# Mutating an antibody Fv against an HTH crp-type domain-containing protein

The starting design was an antibody Fv set against a bacterial HTH crp-type domain-containing protein. Numbering runs sequentially along each chain.

Target: MIGNLALLDVYARVARIIRDLAQKQGEPVDGGLLIKERPTQQEIAGLIGTSRETVSRALNDFTRRGLLEMQGKKILVRWGFLQKVEDAA

Starting design: VH: EVQLLESGGGLVQPGGSLRLSCAASGFTFSDHRMSWVRQAPGKGLEWVSAISRRSGTTYYADSVKGRFTISRDNSKNTLYLQMNSLRAEDTAVYYCVKEKFSEGGKYPYILESWGRGTTVTVSS VL: QSVLTQPPSVSEAPGQRVTIACSGSSSKIASGGASWYQQLPGKAPTLLIYYNNKRASGVSDRFSGSKSGTSASLAISGLQSEDEADYYCAAFDYRGNSWVFGGGTKVTVL

In silico complex, binder last:
Amino acid sequence: MIGNLALLDVYARVARIIRDLAQKQGEPVDGGLLIKERPTQQEIAGLIGTSRETVSRALNDFTRRGLLEMQGKKILVRWGFLQKVEDAA
Amino acid sequence: EVQLLESGGGLVQPGGSLRLSCAASGFTFSDHRMSWVRQAPGKGLEWVSAISRRSGTTYYADSVKGRFTISRDNSKNTLYLQMNSLRAEDTAVYYCVKEKFSEGGKYPYILESWGRGTTVTVSS
Amino acid sequence: QSVLTQPPSVSEAPGQRVTIACSGSSSKIASGGASWYQQLPGKAPTLLIYYNNKRASGVSDRFSGSKSGTSASLAISGLQSEDEADYYCAAFDYRGNSWVFGGGTKVTVL
């Protein structure tokens, strides 16, 4: 219970960083907002105070759920991702 | 069937205040992002404000920021717009609009259902 | 303030086809997904088309939407007198979480 809430908080922090990048520098394309050059997982981990492995698990979870599409250095942030971040606020 | 019924419009002097209400029925109100859109006489549509479905986030057009406050009471299925420091250019029909998440979030929000509007006139 | 441009009016005979263009001066309408609204005289707007080419529930297939580059279009085929209305394009701006509308197009059936 408490462990699940702490993990969800880290996932939420990762999601907010991705949302912020998409809004600041994302290009509208078919299916969502395209981030052309993402920060590294290590850089994201440093920003939110967690391990790179935890960031990797969060991004993989978002991808598996169809909310992101990873394309090398690019991320397609689908509309459903943005909706879910707004819902969590 | 979705129904959105606006009220609270009227005649007010510049600098005055009005509070608009929108009574919602026919859908689960707390599941939907809501917007206000206005239309000045003989003019086009202008988006005014939006609020997230759980009231966690509010958004405003630059023309109303700092003067208007959007809110909702999900227990009463009601959307509100508090309008302060009204100006002549705020004269319009104000529409309550239900937004929808399209097909599992595959597409952007849409302005799905519109109320009949309530008229605000700001005049000396 | 509106960055979406529409012709102010179009007219055509019954049974014919009209097309309304919507272009952005600084945004990619087709990439951000356009929607279209019909406003009959004295009535509230109603949704016709979303995400460029998806028809809202209950909308006749005489209405269709498309995109080309940064421009979106609404087409009305088989034009009928009940189609006389104002038509607005709109786009959602995710940077500001705001909506942008075109100036509207009055359709007249001759």
């Amino acid at each position: 219970m408490i462990g699940n809430l702490a993990l969800l908080d880290v996932y939420a922090r990762v999601a907010r960083i991705i949302r912020d990048l998409a809004q600041k520098q994302g290009e509208p394309v078919d299916g969502g907002l395209l981030i052309k050059e993402r920060p590294t997982q290590q850089e994201i981990a440093g920003l939110i105070g967690t391990s790179r492995e935890t960031v990797s698990r969060a991004l993989n979870d978002f991808t598996r759920r169809g909310l992101l599409e990873m394309q090398g250095k690019k991320i397609l942030v689908r509309w459903g991702f943005l909706q879910k971040v707004e819902d969590a606020a | 069937e979705v129904q959105l019924l606006e009220s609270g419009g009227g005649l007010v002097q510049p600098g005055g205040s009005l509070r608009l209400s929108c009574a919602a029925s026919g859908f689960t109100f707390s599941d939907h992002r809501m917007s206000w859109v206005r239309q000045a006489p003989g003019k086009g549509l202008e988006w005014v404000s939006a609020i997230s479905r759980r009231s966690g986030t509010t958004y405003y057009a630059d023309s109303v920021k700092g003067r208007f406050t959007i809110s909702r009471d999900n227990s009463k299925n009601t959307l509100y717009l508090q309008m302060n420091s009204l100006r002549a250019e705020d004269t319009a029909v104000y529409y309550c609009v239900k937004e929808k998440f399209s097909e599992g979030g595959k597409y952007p929000y849409i302005l799905e259902s519109w109320g009949r509007g309530t008229t605000v006139t700001v005049s000396s | 303030q509106s960055v979406l441009t529409q012709p102010p009016s179009v007219s055509e005979a019954p049974g014919q086809r009209v097309t309304i263009a919507c272009s952005g001066s600084s945004s990619k309408i087709a990439s951000g997904g356009a929607s279209w609204y019909q406003q009959l005289p004295g009535k509230a707007p109603t949704l016709l088309i979303y995400y460029n080419n998806k028809r809202a529930s209950g909308v006749s297939d005489r209405f269709s939407g498309s995109k080309s580059g940064t421009s979106a279009s609404l087409a009305i085929s088989g034009l009928q007198s009940e189609d006389e209305a104002d038509y607005y394009c709109a786009a959602f701006d995710y940077r500001g979480n705001s909506w942008v509308f075109g100036g509207g197009t009055k359709v007249t059936v001759l």

Heavy R33 and R53 formed salt bridges with the target's E86 and D87, and heavy Y59 and Y109 hydrogen-bonded to E86. Heavy CDR-H3 lay against the helical target residues W79, G80 and Q83, while the light chain reached Q23, E27, P28, L33 and W79. All structures and effects here were computed, not measured by experiment.

## Step 1: heavy Y107A and P108A, light G32R and Y51L

These four mutations left predicted binding about where it was and were not kept. The pose shifted, and both heavy alanines lost touch with the target's W79. Light R32 now leaned on that tryptophan, perhaps compensating, while light L51 gave up a faint contact with target D30 and G31.

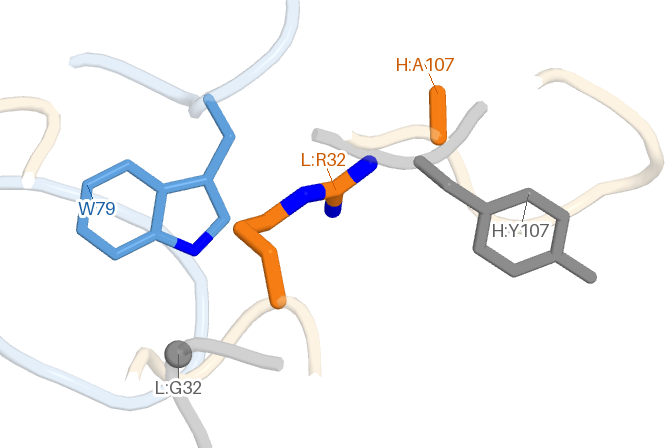
Light G32R and heavy Y107A near target W79, with the old binder laid onto the new pose (old side chains gray, new orange, target blue). Each close-up shows one of several predicted models, with close polar atoms joined by dashes; the discussion ignores those that don't recur across predictions.

## Step 2: heavy P108I

One would expect heavy P108I to bind far more weakly than the running best. The CDR-H3 proline had rested on the target's W79, and with isoleucine the complex could not be placed reliably. Proline's compact, backbone-constraining ring probably suited this spot better than a branched side chain.

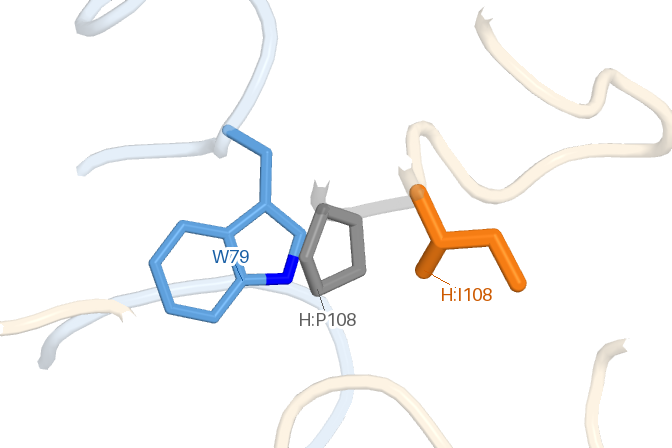
Heavy P108I beside target W79.

## Step 3: light R95G

Light R95G lowered predicted affinity. The CDR-L3 arginine had only grazed target Q23 and K24, and glycine still grazed Q23. Such small changes hardly explain the loss, though glycine may have loosened the loop.

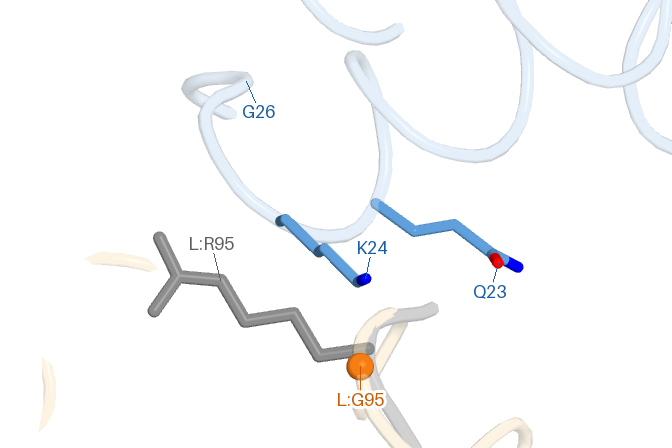
Light R95G with target Q23, K24 and G26.

## Step 4: heavy S102D

The heavy S102D variant was seemingly a stronger binder in the model and became the running best. Neither residue made lasting contact from this CDR-H3 position. Heavy S55 gained a hydrogen bond to the target's E86 backbone, but so it had in step 3, leaving the improvement unexplained.

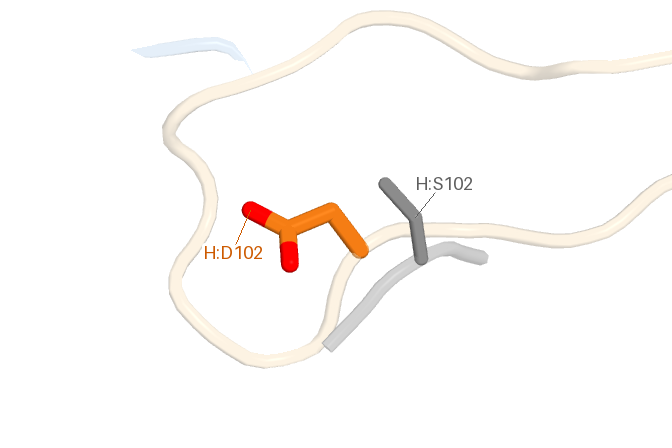
Heavy S102D, with no target residue close enough to draw.

## Step 5: heavy S55R, T57I and G104T, light G32M

In this variant the predicted interaction was strengthened, and all four mutations were carried forward. In CDR-H2, heavy R55 gave up the serine's bond to the target's E86 backbone but stayed against A89, where heavy I57 joined it. Light M32 settled on target P28, while heavy T104 stayed clear. Added nonpolar contact plausibly helped, though no single mutation can be credited.

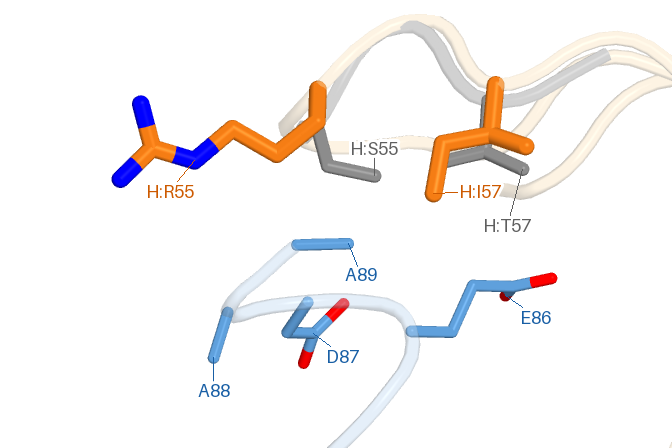
Heavy S55R and T57I with target E86, D87, A88 and A89.

## Step 6: heavy G105T

The verdict on heavy G105T was reduced predicted binding. The glycine's backbone had hydrogen-bonded to those of target W79 and G80. Threonine lost both bonds, the pose shifted, and heavy Y109 let go of target E86. So close an approach probably left little room for a side chain.

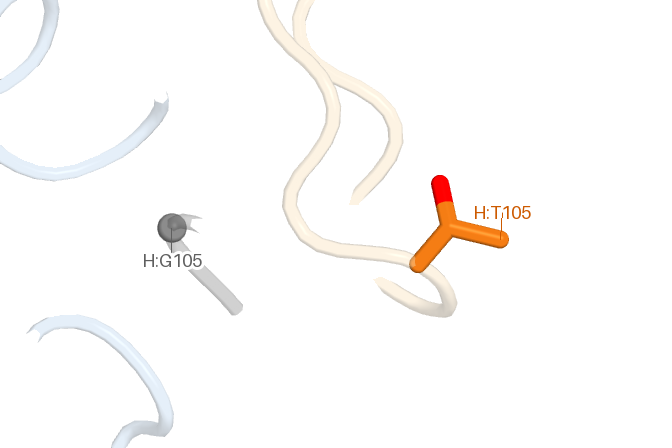
Heavy G105T, with the old binder laid onto the new pose and no target residue close enough to draw.

## Step 7: heavy F101G

Placed in the running best, heavy F101G shifted predicted binding sharply for the worse. The phenylalanine had covered target W79, G80 and Q83, and glycine reached none of them. Removing the ring likely left a gap at the centre of the interface.

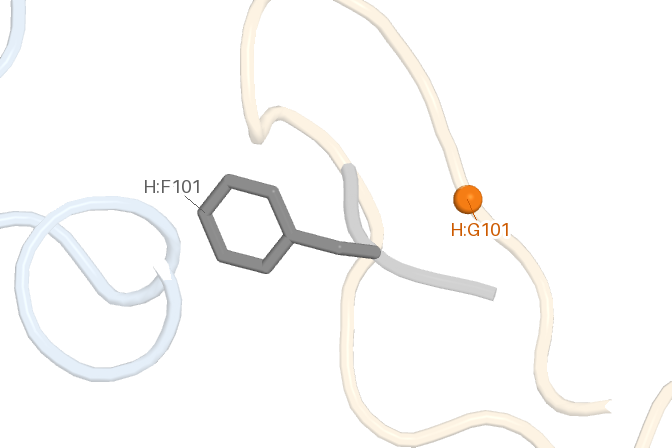
Heavy F101G, with the old binder laid onto the new pose and no target residue near enough to show.

## Step 8: heavy R55T and G105P, light K28N and S31R

This variant would be expected to bind far more weakly. Heavy P105, lacking an amide hydrogen, kept a backbone bond to target W79 but none to G80. Light N28 lost target P28, and light R31 lost V29. Heavy T55 bonded to the target's E86 backbone, but heavy R33's salt bridge to E86 disappeared. Any of these losses could have contributed.

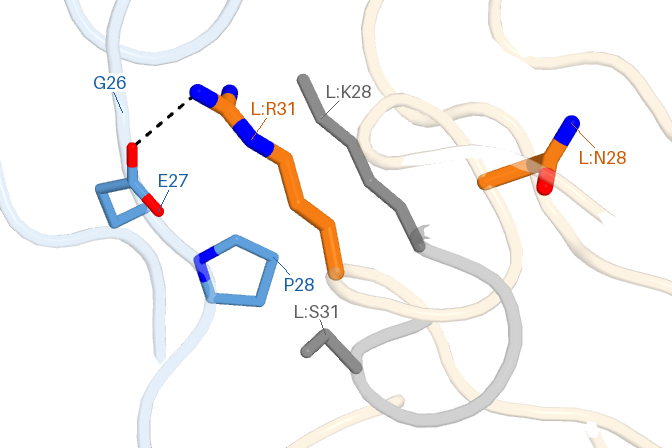
Light S31R and K28N near target G26, E27 and P28, with the old binder laid onto the new pose.

## Step 9: heavy K100I, light I29V and Y94F

Together these mutations raised predicted affinity and joined the running best. Heavy 100 and light 29 stayed off the target. Without its hydroxyl, light 94 lost a hydrogen bond to the target's G26 backbone and traded P28 and L33 for L82 and Q83, keeping W79 and its backbone bond to Q23. Light R95 took over P28 and L33, and heavy Y107 gained a backbone bond to Q83. The less polar ring may have suited the W79 and L82 patch, though it was not tested alone.

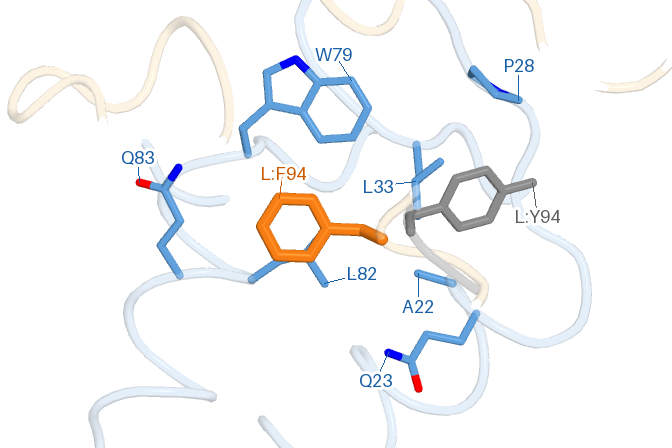
Light Y94F among target Q23, P28, L33, W79, L82 and Q83.

## Step 10: heavy Y59T and F101L, light S31D

Modelled with the target, this variant appeared a much weaker binder. Heavy L101 still met target Q83, and light D31 still met P28 and V29. Heavy T59, however, could not reach E86, which also lost its bonds to heavy R33 and Y109. Stripping that carboxylate of partners was a likely cost.

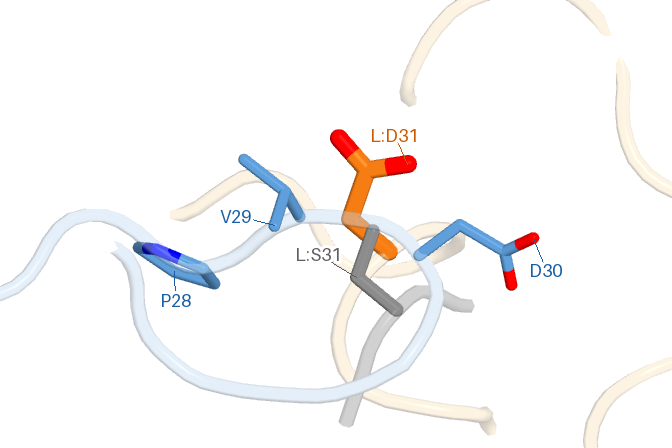
Light S31D beside target P28, V29 and D30.

## Step 11: heavy P108L

With heavy P108L, the predicted interaction was greatly weakened. Leucine still touched target W79, but the backbone bonds from heavy G105 to G80 and heavy Y107 to Q83 were lost. The extra bulk probably disturbed the loop's fit, which would agree with isoleucine's failure and alanine's apparent tolerance in step 1.

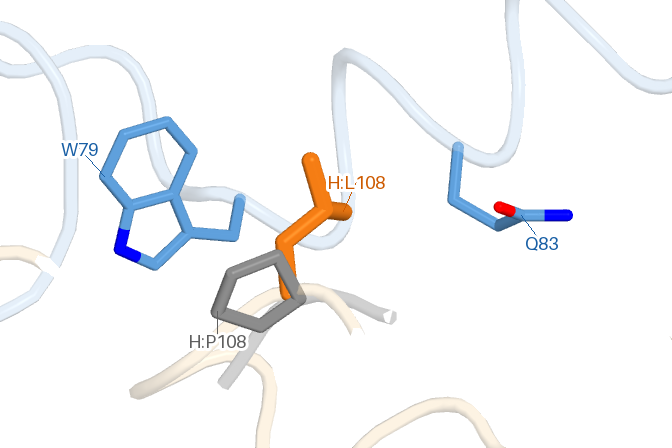
Heavy P108L with target W79 and Q83.

## Step 12: heavy R55K

The verdict on heavy R55K was essentially unchanged predicted binding, so arginine stayed. Lysine lay along target A88 and A89 without arginine's hydrogen bond to the A88 backbone, suggesting that this bond mattered little.

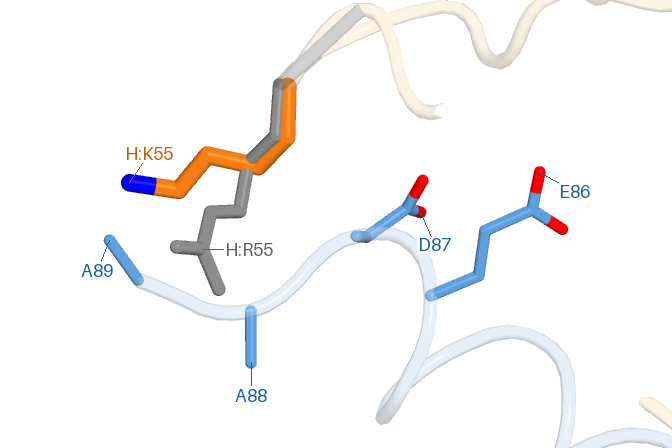
Heavy R55K with target E86, D87, A88 and A89.

## Step 13: heavy R54Y and I57Y, light F94Y

These three tyrosines shifted predicted binding unfavorably. Heavy Y54 still touched target D87 but offered it no positive charge, while heavy Y57 added contact with E86 and A89. Light Y94 returned to target G26, P28 and L33, leaving L82 and Q83. That fits a preference for phenylalanine there without proving one.

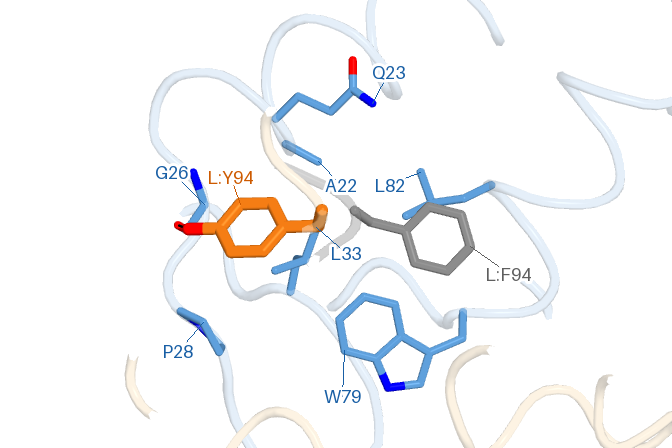
Light F94Y among target Q23, G26, P28, L33, W79 and L82.

## Step 14: heavy F101H, Y107V and Y109S

One would expect this CDR-H3 variant to bind far less tightly. Heavy H101 kept contact with target Q83, but heavy V107 lost the backbone bond to it, and heavy S109 reached neither Q83 nor E86. The aromatic side chains probably both shaped the loop and covered the helix.

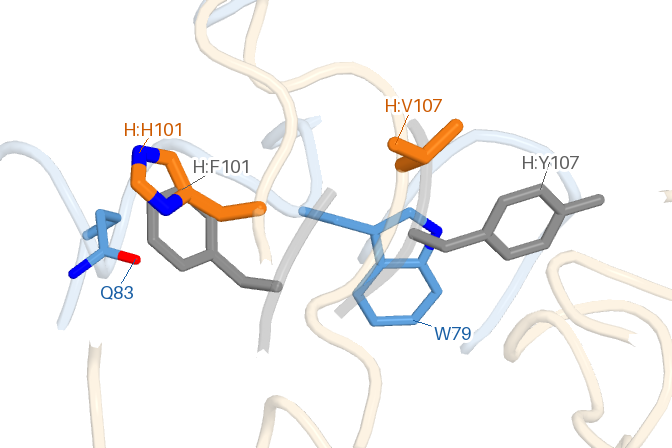
Heavy F101H and Y107V near target W79 and Q83.

## Step 15: heavy R33N, Y59N and P108H, light S31K

This set lowered predicted affinity. In a shifted pose, heavy N33 swapped the salt bridge with target E86 for a hydrogen bond to Q83, and heavy N59 lost contact. Heavy H108 stayed on target W79, while light K31 only brushed P28. Short, neutral asparagines were probably poor replacements around E86.

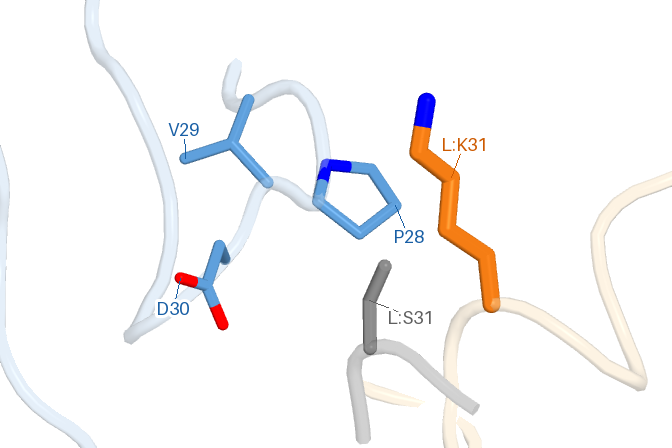
Light S31K near target P28, V29 and D30.

## Step 16: light G96S

In the model, light G96S seemed no different as a binder and was not kept. Neither residue engaged the target from this CDR-L3 position, which apparently had room for a small side chain.

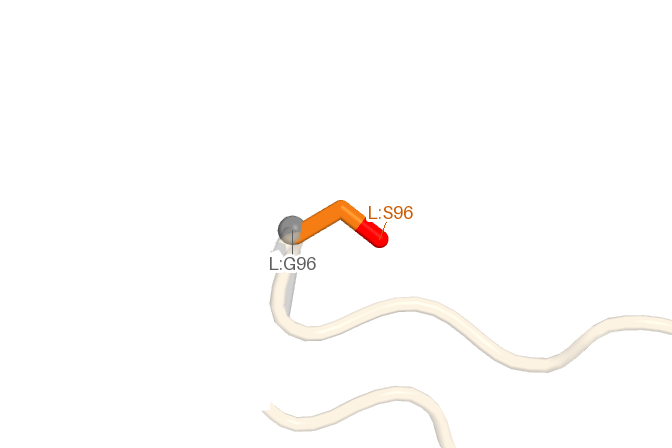
Light G96S, with no target residue close enough to draw.

## Step 17: heavy R53M, Y107E and P108G

Here the predicted interaction was severely weakened. Heavy M53 touched target D87 but could not form a salt bridge, and heavy R33 lost its bridge to E86. Heavy E107 lost the backbone bond to Q83, and heavy G108 only skimmed W79. Lost charge pairing and a floppier loop may both have contributed.

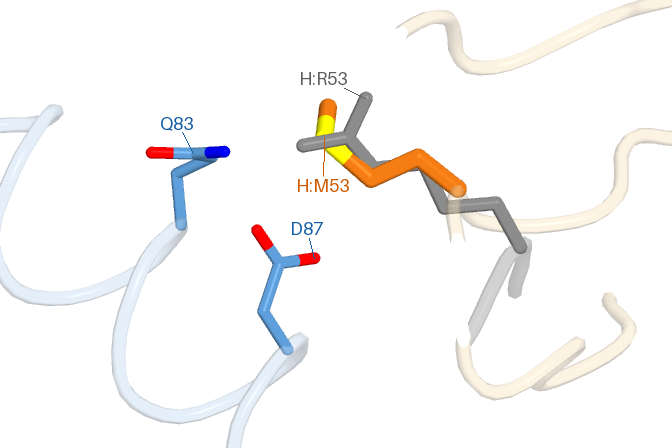
Heavy R53M with target Q83 and D87.

## What the target wants

The best design came from step 9 and was predicted to bind far better than the start, with a confidently modelled interface. It carried heavy S55R, T57I, K100I, S102D and G104T, and light I29V, G32M and Y94F.

Final design: VH: EVQLLESGGGLVQPGGSLRLSCAASGFTFSDHRMSWVRQAPGKGLEWVSAISRRRGITYYADSVKGRFTISRDNSKNTLYLQMNSLRAEDTAVYYCVKEIFDETGKYPYILESWGRGTTVTVSS VL: QSVLTQPPSVSEAPGQRVTIACSGSSSKVASMGASWYQQLPGKAPTLLIYYNNKRASGVSDRFSGSKSGTSASLAISGLQSEDEADYYCAAFDFRGNSWVFGGGTKVTVL

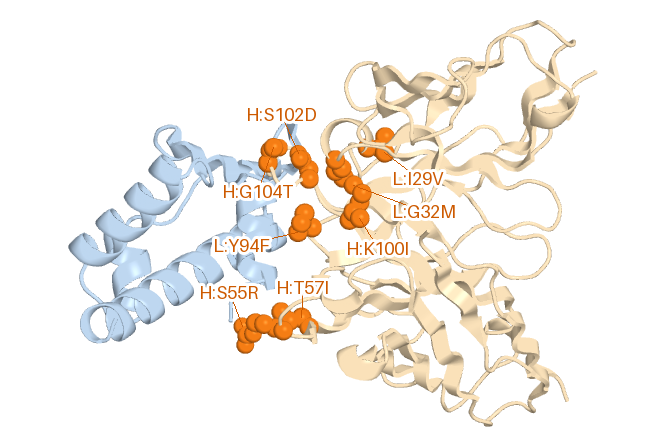
The final complex, with the target pale blue, the binder pale orange and side chains that differ from the start as orange spheres.

The predictions favor positive charge and hydrogen-bond donors around the target's E86 and D87: arginines at heavy 33 and 53, and tyrosines at heavy 59 and 109. Against W79, G80 and Q83, they favor phenylalanine at heavy 101, glycine at heavy 105 and proline at heavy 108, the positions best supported by single mutations.

On the light chain, the favored designs put phenylalanine at 94 against target W79 and L82, with methionine at 32 and arginine at 95 against P28, although the first two arrived alongside other mutations. Heavy 55 accepted arginine or lysine, and light 96 glycine or serine.

The predictions argue against bulk at heavy 105 or 108, glycine at heavy 101 or light 95, and combinations that leave the target's E86 without its partners.